Reshaping an antibody Fv against a bacterial core-binding domain

The target, a core-binding (CB) domain-containing protein from Gammaproteobacteria: MEKEIFTNDSECRKCLEPLQRKFEGYLARNLSPRTVRKQTTIIGLFIDFLCFDCALKNLDEITVGMANSYFRRWYISKIGDATESELKTAIKKFFVFLDEEMGIRNEKVLCSFKRK

The starting antibody: VH: EVKLHQSGAELVNPGASVKISCKAPGYYFKYSPIEWVKQRPGHGLEWIGEIDPKNGESNYNEKFKDKATFTADTSSNTAYMQLSSLTSDDSAVYYCAKSSFRYWGQGTTVTVSS VL: DIELTQSPSSMYASLGERVTITCKASQDVDDKLNWFQQKPGKSPKTLIYHANKLQDGVPSRFSGSGSGQDYSLIISSLEFEDMGIYYCLQSAGDSSTFGGGTKLELK

Structure prediction before any mutation:
């Protein structure tokens, strides 16, 4: 999992943006357009959070805290237009998508969703 | 407090079109849909549809898909709804709302003359 | 479309009374349920968003409860300024839908 190291925030966002677009296509297989737009927007803001607030250097650095409680607090304080359940669902689907479709597995984050 | 400002009342002829504006403040204009709602006298609230200002994609209530057209201009933080082929059934107050209907505009009364 | 059934459609209540208005959804709306108050000639005012969150500037006598398909708006002690029409709205489905409204009048 050493494919990419982002040298700055803008490069982080540029490099992660294709994942957002592919995620949108993945969601569209089974979900309504309204839901796809909402969950894709949430993930776009998650990428913004990772790149600009967390200064993420690569995908392997995403912690359980970043994917869950830290992002939810950030989103609710800054945007506030989604429920905690919506945020959890979008994030879970994103990490499942990364694992199943992109071969990018974050074991710690995926395990945090089990039994829930 | 977030306040949405709508354009003023309209008195229009049958068969004409009208365009209502809704200006929303601030940084987050593009991060939530603008919602449009109709209320005729003596009736409840009806959802017309929404527009995602980031990409211009719209989701219409089927009842209104041939009546309403949405646009948005992120540079001016303004959304628009155009109502076409107006009839007396279109006489109503029209509202915009934002951030999962947490904030509402003051309403725009459209009166279609007989 | 997800249908919302508000109960009652109208009611009379006395000052100081605890008032409960219900909203039943035809399917699970996952707390994407809002409550509004509307007074004659005014725009709707958001009281509660996401099932139970109090909107800024709304008095604490208002609260929301419920989950899944069954939601309630509660006014703990009715005041004169609380007269008006109350609506619920869901934003979980492909389309948003409003309940039919509940008119609250002074007894």
């Amino acid at each position: 999992m050493e494919k990419e190291i982002f040298t700055n925030d803008s490069e982080c966002r540029k490099c992660l943006e294709p994942l957002q677009r592919k995620f949108e296509g993945y969601l569209a297989r089974n979900l309504s357009p309204r839901t796809v737009r909402k969950q894709t927007t949430i993930i776009g803001l998650f990428i913004d959070f990772l790149c600009f607030d967390c200064a993420l250097k690569n995908l392997d650095e995403i912690t359980v805290g970043m994917a869950n409680s830290y992002f939810r607090r950030w989103y609710i304080s800054k945007i506030g237009d989604a429920t905690e359940s919506e945020l959890k669902t979008a994030i879970k689907k994103f990490f499942v998508f990364l694992d199943e479709e992109m071969g990018i597995r974050n074991e710690k984050v995926l395990c945090s969703f089990k039994r829930k | 407090e977030v306040k949405l400002h709508q354009s003023g009342a309209e008195l229009v002829n049958p068969g004409a079109s009208v365009k209502i504006s809704c200006k929303a403040p601030g940084y987050y204009f593009k991060y939530s849909p603008i919602e449009w709602v109709k209320q005729r006298p003596g009736h409840g609230l009806e959802w017309i549809g929404e527009i995602d200002p980031k990409n211009g994609e719209s989701n219409y209530n089927e009842k209104f898909k041939d009546k309403a057209t949405f646009t948005a201009d992120t540079s001016s933080n303004t959304a628009y709804m155009q109502l076409s082929s107006l009839t007396s059934d279109d006489s109503a107050v029209y509202y915009c709302a934002k951030s999962s209907f947490r904030y509402w505009g003051q309403g725009t009364t459209v009166t279609v003359s007989s | 479309d997800i249908e919302l059934t508000q109960s009652p459609s109208s009611m009379y209540a006395s000052l100081g009374e605890r008032v409960t208005i219900t909203c039943k959804a035809s399917q699970d709306v996952d707390d994407k349920l809002n409550w509004f108050q509307q007074k004659p000639g005014k725009s709707p005012k958001t009281l509660i968003y996401h099932a139970n969150k109090l909107q800024d500037g709304v008095p604490s006598r208002f609260s929301g409860s419920g989950s899944g398909q069954d939601y309630s708006l509660i006014i703990s002690s009715l005041e004169f300024e609380d007269m008006g029409i109350y609506y619920c709205l869901q934003s979980a489905g492909d389309s948003s839908t409003f309940g039919g409204g509940t008119k609250l009048e002074l007894k």

The site included a helical stretch of the target bearing R34, R37 and L45, and a second region running from W74 through the G80–T83 loop to E86. Antibody residues are labelled VH or VL, and numbering is sequential along each chain. All structures and binding effects here came from a prediction model, not from measurement. Each variant was compared with the baseline, the best design up to that point.

The first variant combined VH E35Q, VL G93P and VL D94S. VH E35 grazed target R34, the VL G93 backbone hydrogen-bonded to that arginine, and VL D94 hydrogen-bonded to target S32. Per the model, the combination probably impaired recognition severely. No reliable pose emerged. Proline may have distorted the loop, but the changes could not be judged separately.

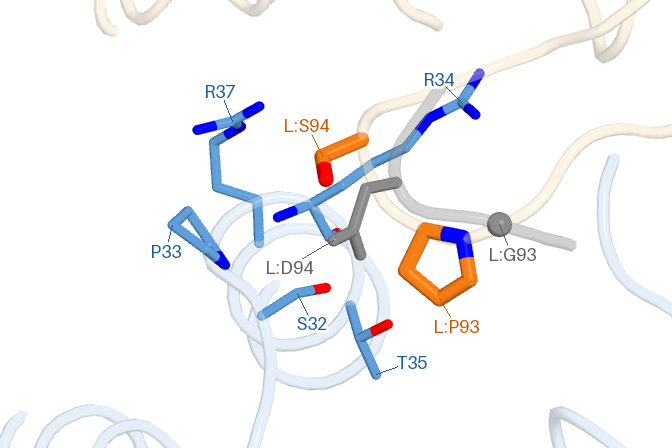
VL G93P and D94S overlaid on the earlier pose near target S32 and R34, with old side chains gray, new ones orange and target residues blue. Dashes in these pictures mark polar contacts in a single prediction; some don't hold up in repeat predictions, and the text doesn't count them.

VH D52N replaced an aspartate that barely reached target R37. Basically, it pushed predicted binding downward. The model could not place the antibody confidently, and so faint an original contact did not explain the loss.

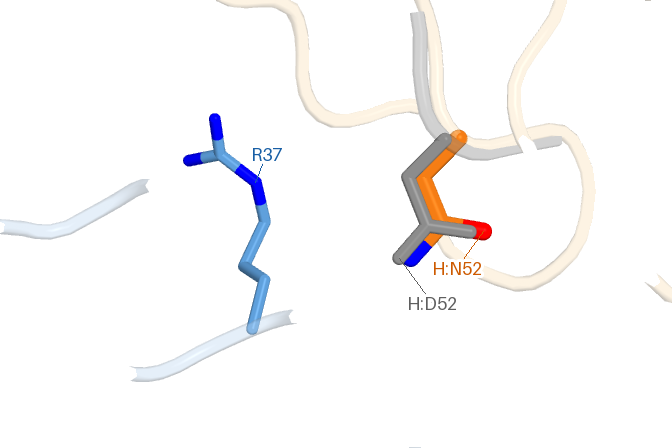
VH D52N overlaid on the earlier pose beside target R37.

VH Y31V changed a tyrosine resting against target L45. Predicted binding deteriorated, and the pose became uncertain. Valine was probably too short to cover that hydrophobic side chain.

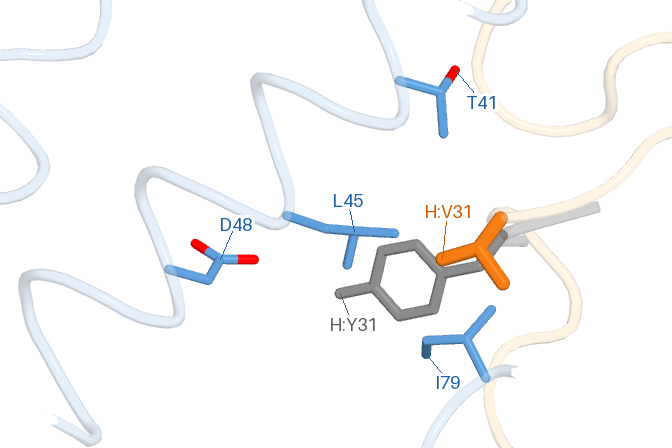
VH Y31V near target T41, L45 and I79.

VH D52L, E57Y and S99N came together. VH D52 and S99 brushed target R37 and D81 respectively, while VH E57 packed and formed a salt bridge with R37. In the model's evaluation, the set helped binding and became the baseline. VH L52 and Y57 both packed against R37, and VH N99 hydrogen-bonded to the target I79 backbone. Elsewhere, VH S32 gained a hydrogen bond to target D81, and VH K54 no longer sat near the like-charged target R13. Packing and hydrogen bonds apparently outweighed the lost salt bridge, though no single change could be credited.

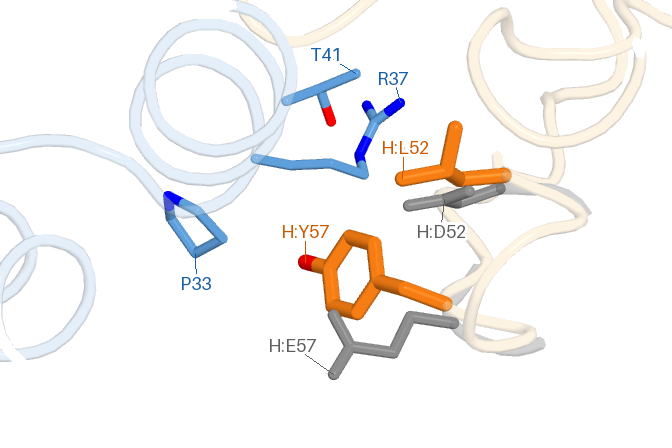
VH E57Y and D52L near target P33, R37 and T41.

VL K32R altered a lysine that packed against target E86 in a salt bridge. Per the model, it probably impaired recognition badly, leaving no dependable pose. The positive charge remained, so arginine's bulkier tip may have fitted poorly.

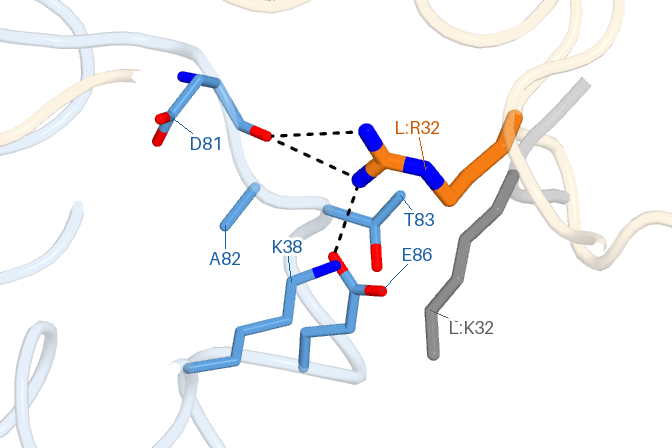
VL K32R near target T83 and E86.

VL S96H replaced a serine hydrogen-bonded to target R34. Predicted binding went sharply downward, with no settled pose. The ring probably crowded a space suited to a small hydroxyl.

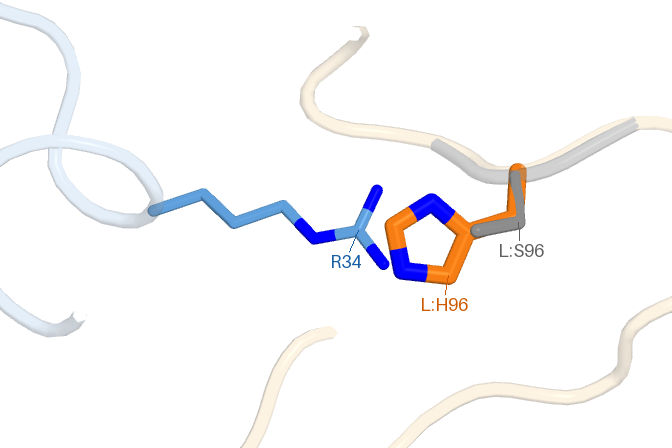
VL S96H overlaid on the earlier pose beside target R34.

VH Y28H changed a tyrosine lying against target L45, K78 and I79. Modelled binding deteriorated greatly, and the pose was unreliable. Smaller and more polar, histidine presumably covered this largely nonpolar patch less well.

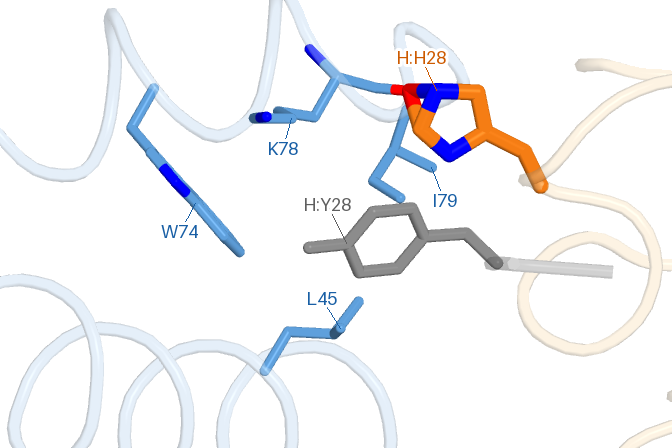
VH Y28H near target L45, W74, K78 and I79.

VH S58T added a methyl group to a residue with no steady target contact. The change was predicted to help binding and joined the baseline. Threonine made no steady contact either, so the contacts left the gain unexplained.

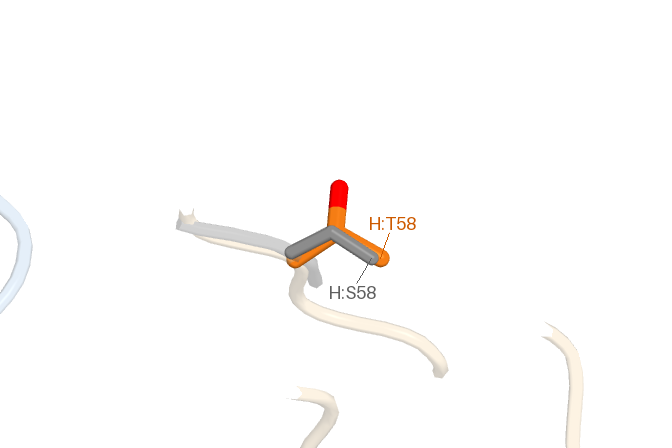
VH S58T, with no target residue close enough to draw.

VH Y28G, VH S100F and VL S91T were tried together. VH Y28 packed against target W74, K78 and I79, VH S100 rested on target D81, and VL S91 grazed target R34. Per the model, recognition probably suffered heavily, and no trustworthy pose remained. Losing the tyrosine ring was a plausible cause, as was added bulk at the other positions.

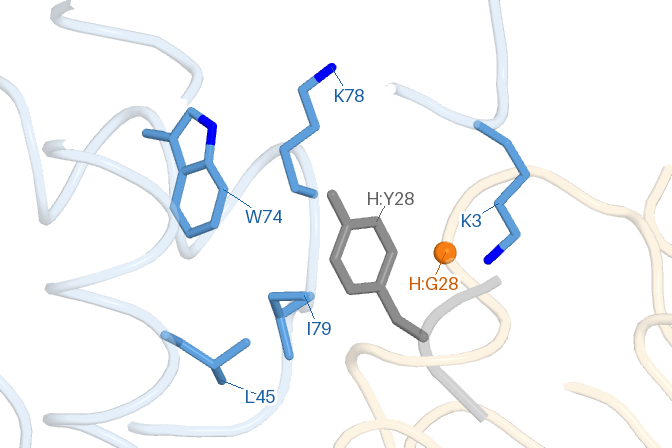
VH Y28G near target W74, K78 and I79.

VH Y31F removed the hydroxyl from the tyrosine on target L45. Basically, it left predicted binding where it was, and the baseline stood. Phenylalanine still packed against L45, suggesting that the ring mattered more than the hydroxyl.

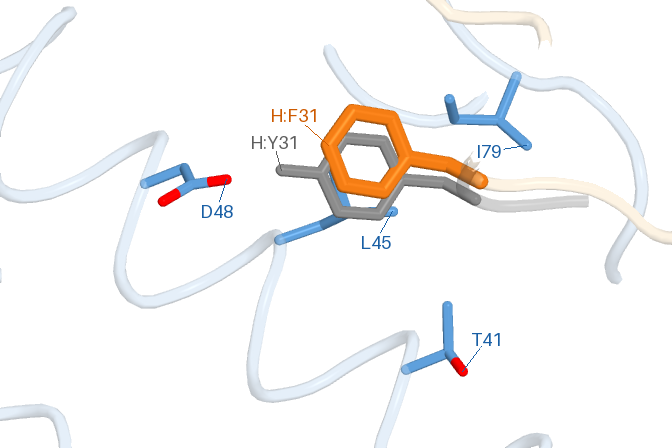
VH Y31F near target T41, L45 and I79.

VL S95T changed a serine at the fringe of target R34. Computed binding remained comparable, and the change was not kept. Threonine touched R34 just as lightly, probably leaving room for its methyl group. VH Y28 lost contact with target W74 at no evident cost.

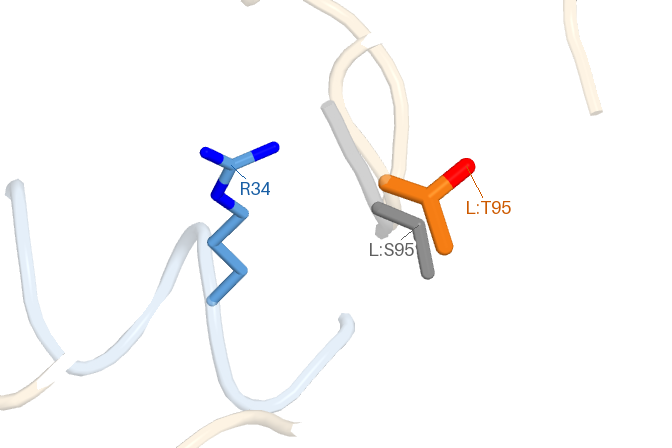
VL S95T beside target R34.

VH Y31L put leucine in place of the tyrosine contacting target L45. In the model's evaluation, it hurt binding greatly. Leucine packed against target I79 instead, and the interface shifted. VH S32 traded its hydrogen bond to target D81 for packing, VH R102 lost its bond to the target G80 backbone, and VH Y28 left target W74. VH K54 again approached target R13, while VL D30 regained a hydrogen bond to target S85. Alongside valine and phenylalanine, this suggested that the position needed a flat aromatic ring, beyond mere hydrophobicity.

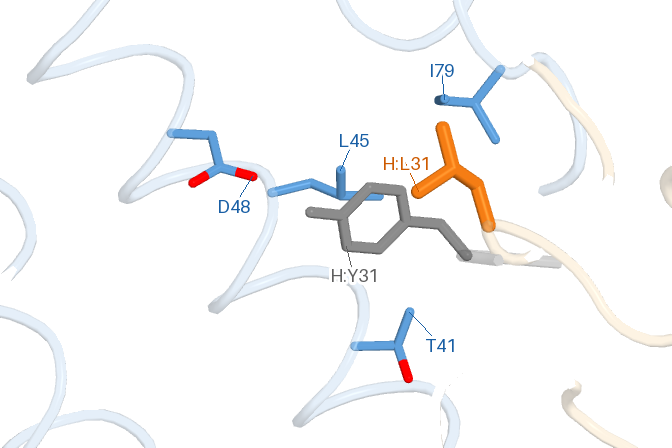
VH Y31L near target T41, L45 and I79.

Next came VH L52Y, VH N99M and VL S96Y. In this baseline VH L52 lightly touched target R37 and T41, VH N99 hydrogen-bonded to the target I79 backbone, and VL S96 to target R34. Per the model, the set probably impaired recognition severely, with no credible pose. Lost hydrogen bonds and another ring at VL 96 were possible causes, though none was isolated.

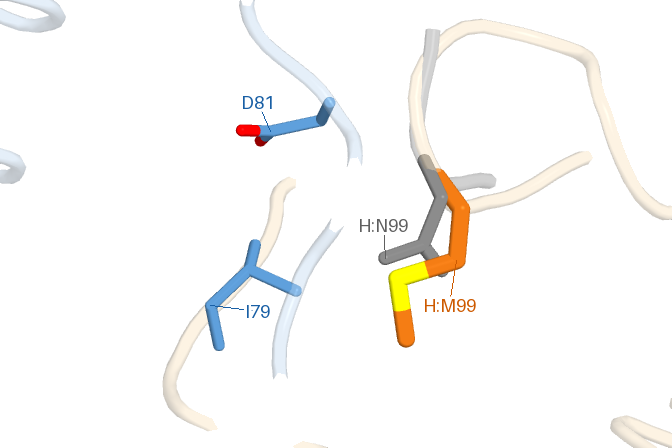
VH N99M overlaid on the earlier pose near target I79 and D81.

Another variant carried VH Y28K, Y31R and N59Y. The original tyrosines covered target W74, K78, I79 and L45, while VH N59 skimmed target R34. Together the changes pushed predicted binding far downward and left the pose unresolved. Flexible, positive side chains probably substituted poorly for rings, especially near target K78, though VH N59Y may have contributed.

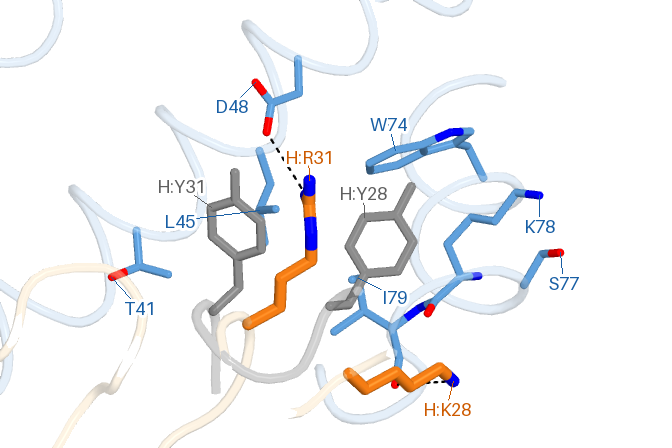
VH Y31R and Y28K near target L45, W74, K78 and I79.

VH N55D placed a negative charge on a residue with no lasting target contact. Predicted binding improved, and the variant became the baseline. VH D55 packed against target R37 and formed a salt bridge, while VH Y57 gained a hydrogen bond to the target R34 backbone. The aspartate likely gave R37 a charge partner again while preserving the packing around it.

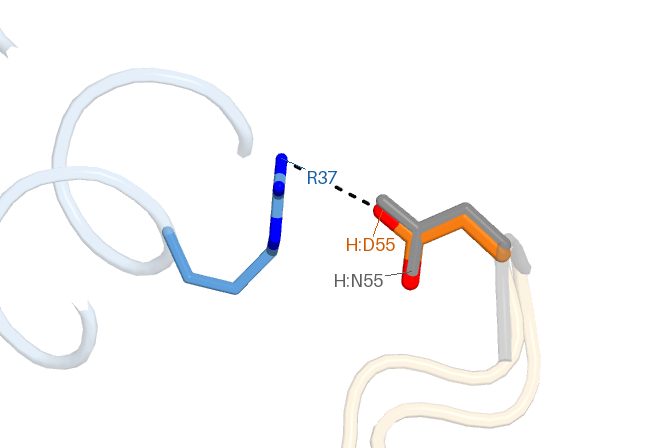
VH N55D beside target R37.

VL D30Y, D31E and K32E changed consecutive residues. Both aspartates grazed target T83, VL D30 also brushed target S85, and VL K32 paired with target E86. The set was predicted to hurt binding greatly and gave no convincing pose. Repulsion between VL E32 and target E86 was a likely contributor, though not tested alone.

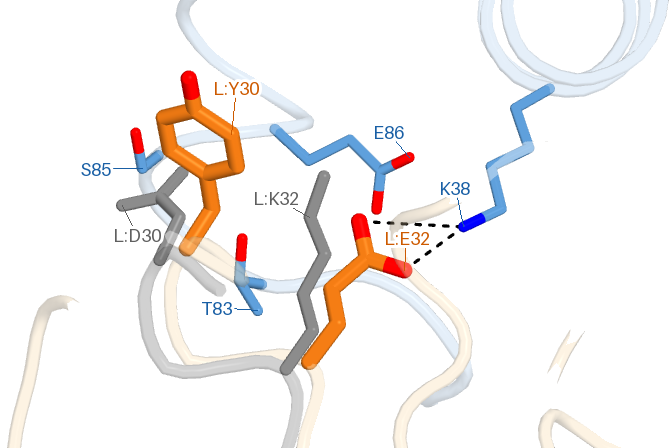
VL K32E and D30Y near target T83, S85 and E86.

VL K32Y exchanged the lysine paired with target E86 for a neutral ring. Per the model, recognition was probably much impaired, and the pose was uncertain. Together with the arginine result, this suggested that both lysine's charge and its slender shape mattered.

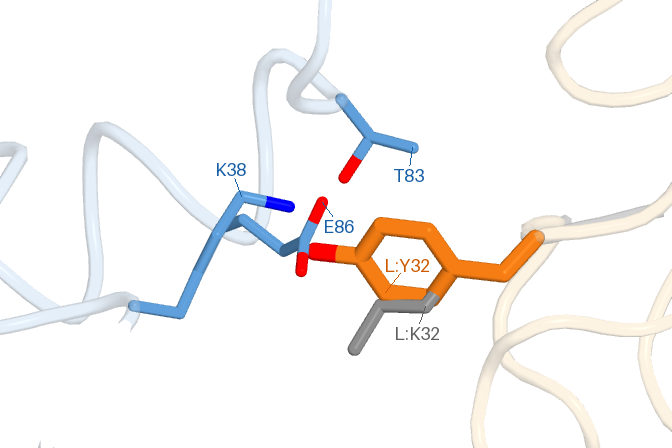
VL K32Y overlaid on the earlier pose near target K38, T83 and E86.

VH Y57E restored the original glutamate in place of a tyrosine that packed against target P33 and R37 and hydrogen-bonded to the R34 backbone. Basically, it pushed predicted binding downward. Glutamate kept only the R37 packing and did not recover its salt bridge. With VH D55 already supplying charge, the ring's broader contact was apparently more useful.

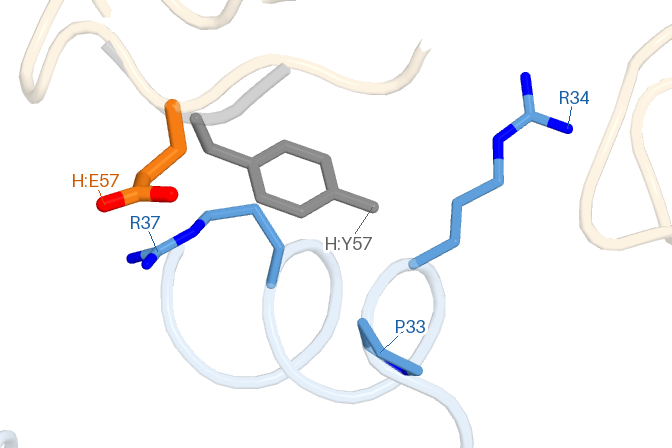
VH Y57E near target P33, R34 and R37.

The best design carried VH D52L, N55D, E57Y, S58T and S99N, with VL unchanged. It had a confidently modelled interface and was predicted to bind far better than the starting antibody.

Its sequence: VH: EVKLHQSGAELVNPGASVKISCKAPGYYFKYSPIEWVKQRPGHGLEWIGEILPKDGYTNYNEKFKDKATFTADTSSNTAYMQLSSLTSDDSAVYYCAKNSFRYWGQGTTVTVSS VL: DIELTQSPSSMYASLGERVTITCKASQDVDDKLNWFQQKPGKSPKTLIYHANKLQDGVPSRFSGSGSGQDYSLIISSLEFEDMGIYYCLQSAGDSSTFGGGTKLELK

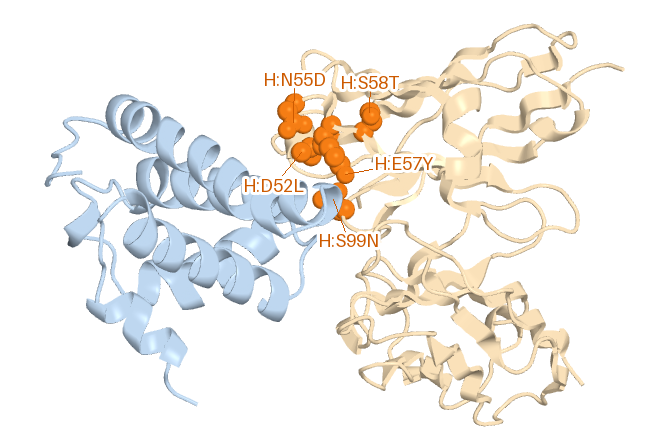
The final complex, with the target pale blue, the antibody pale orange and side chains differing from the start as orange spheres.

The predictions favored aromatic rings over the target's nonpolar patch: tyrosine at VH 28 against W74, K78 and I79, and tyrosine or phenylalanine at VH 31 against L45. Target R37 was best served by packing from VH L52 and Y57 plus negative charge from VH D55. Target R34 took a salt bridge from VH E50 and hydrogen bonds from the small VL G93 and S96, while target E86 favored lysine at VL 32. Along target I79–D81, the favored design offered hydrogen bonds from VH S32, N99 and R102, with VL H50 packed against target D81–T83, although these were not tested singly. Threonine was preferred at VH 58 for no visible reason. The predictions argued against smaller or nonaromatic residues at VH 28 and 31, rings at VL 96, replacing VL K32 even with arginine, and returning VH 57 to glutamate.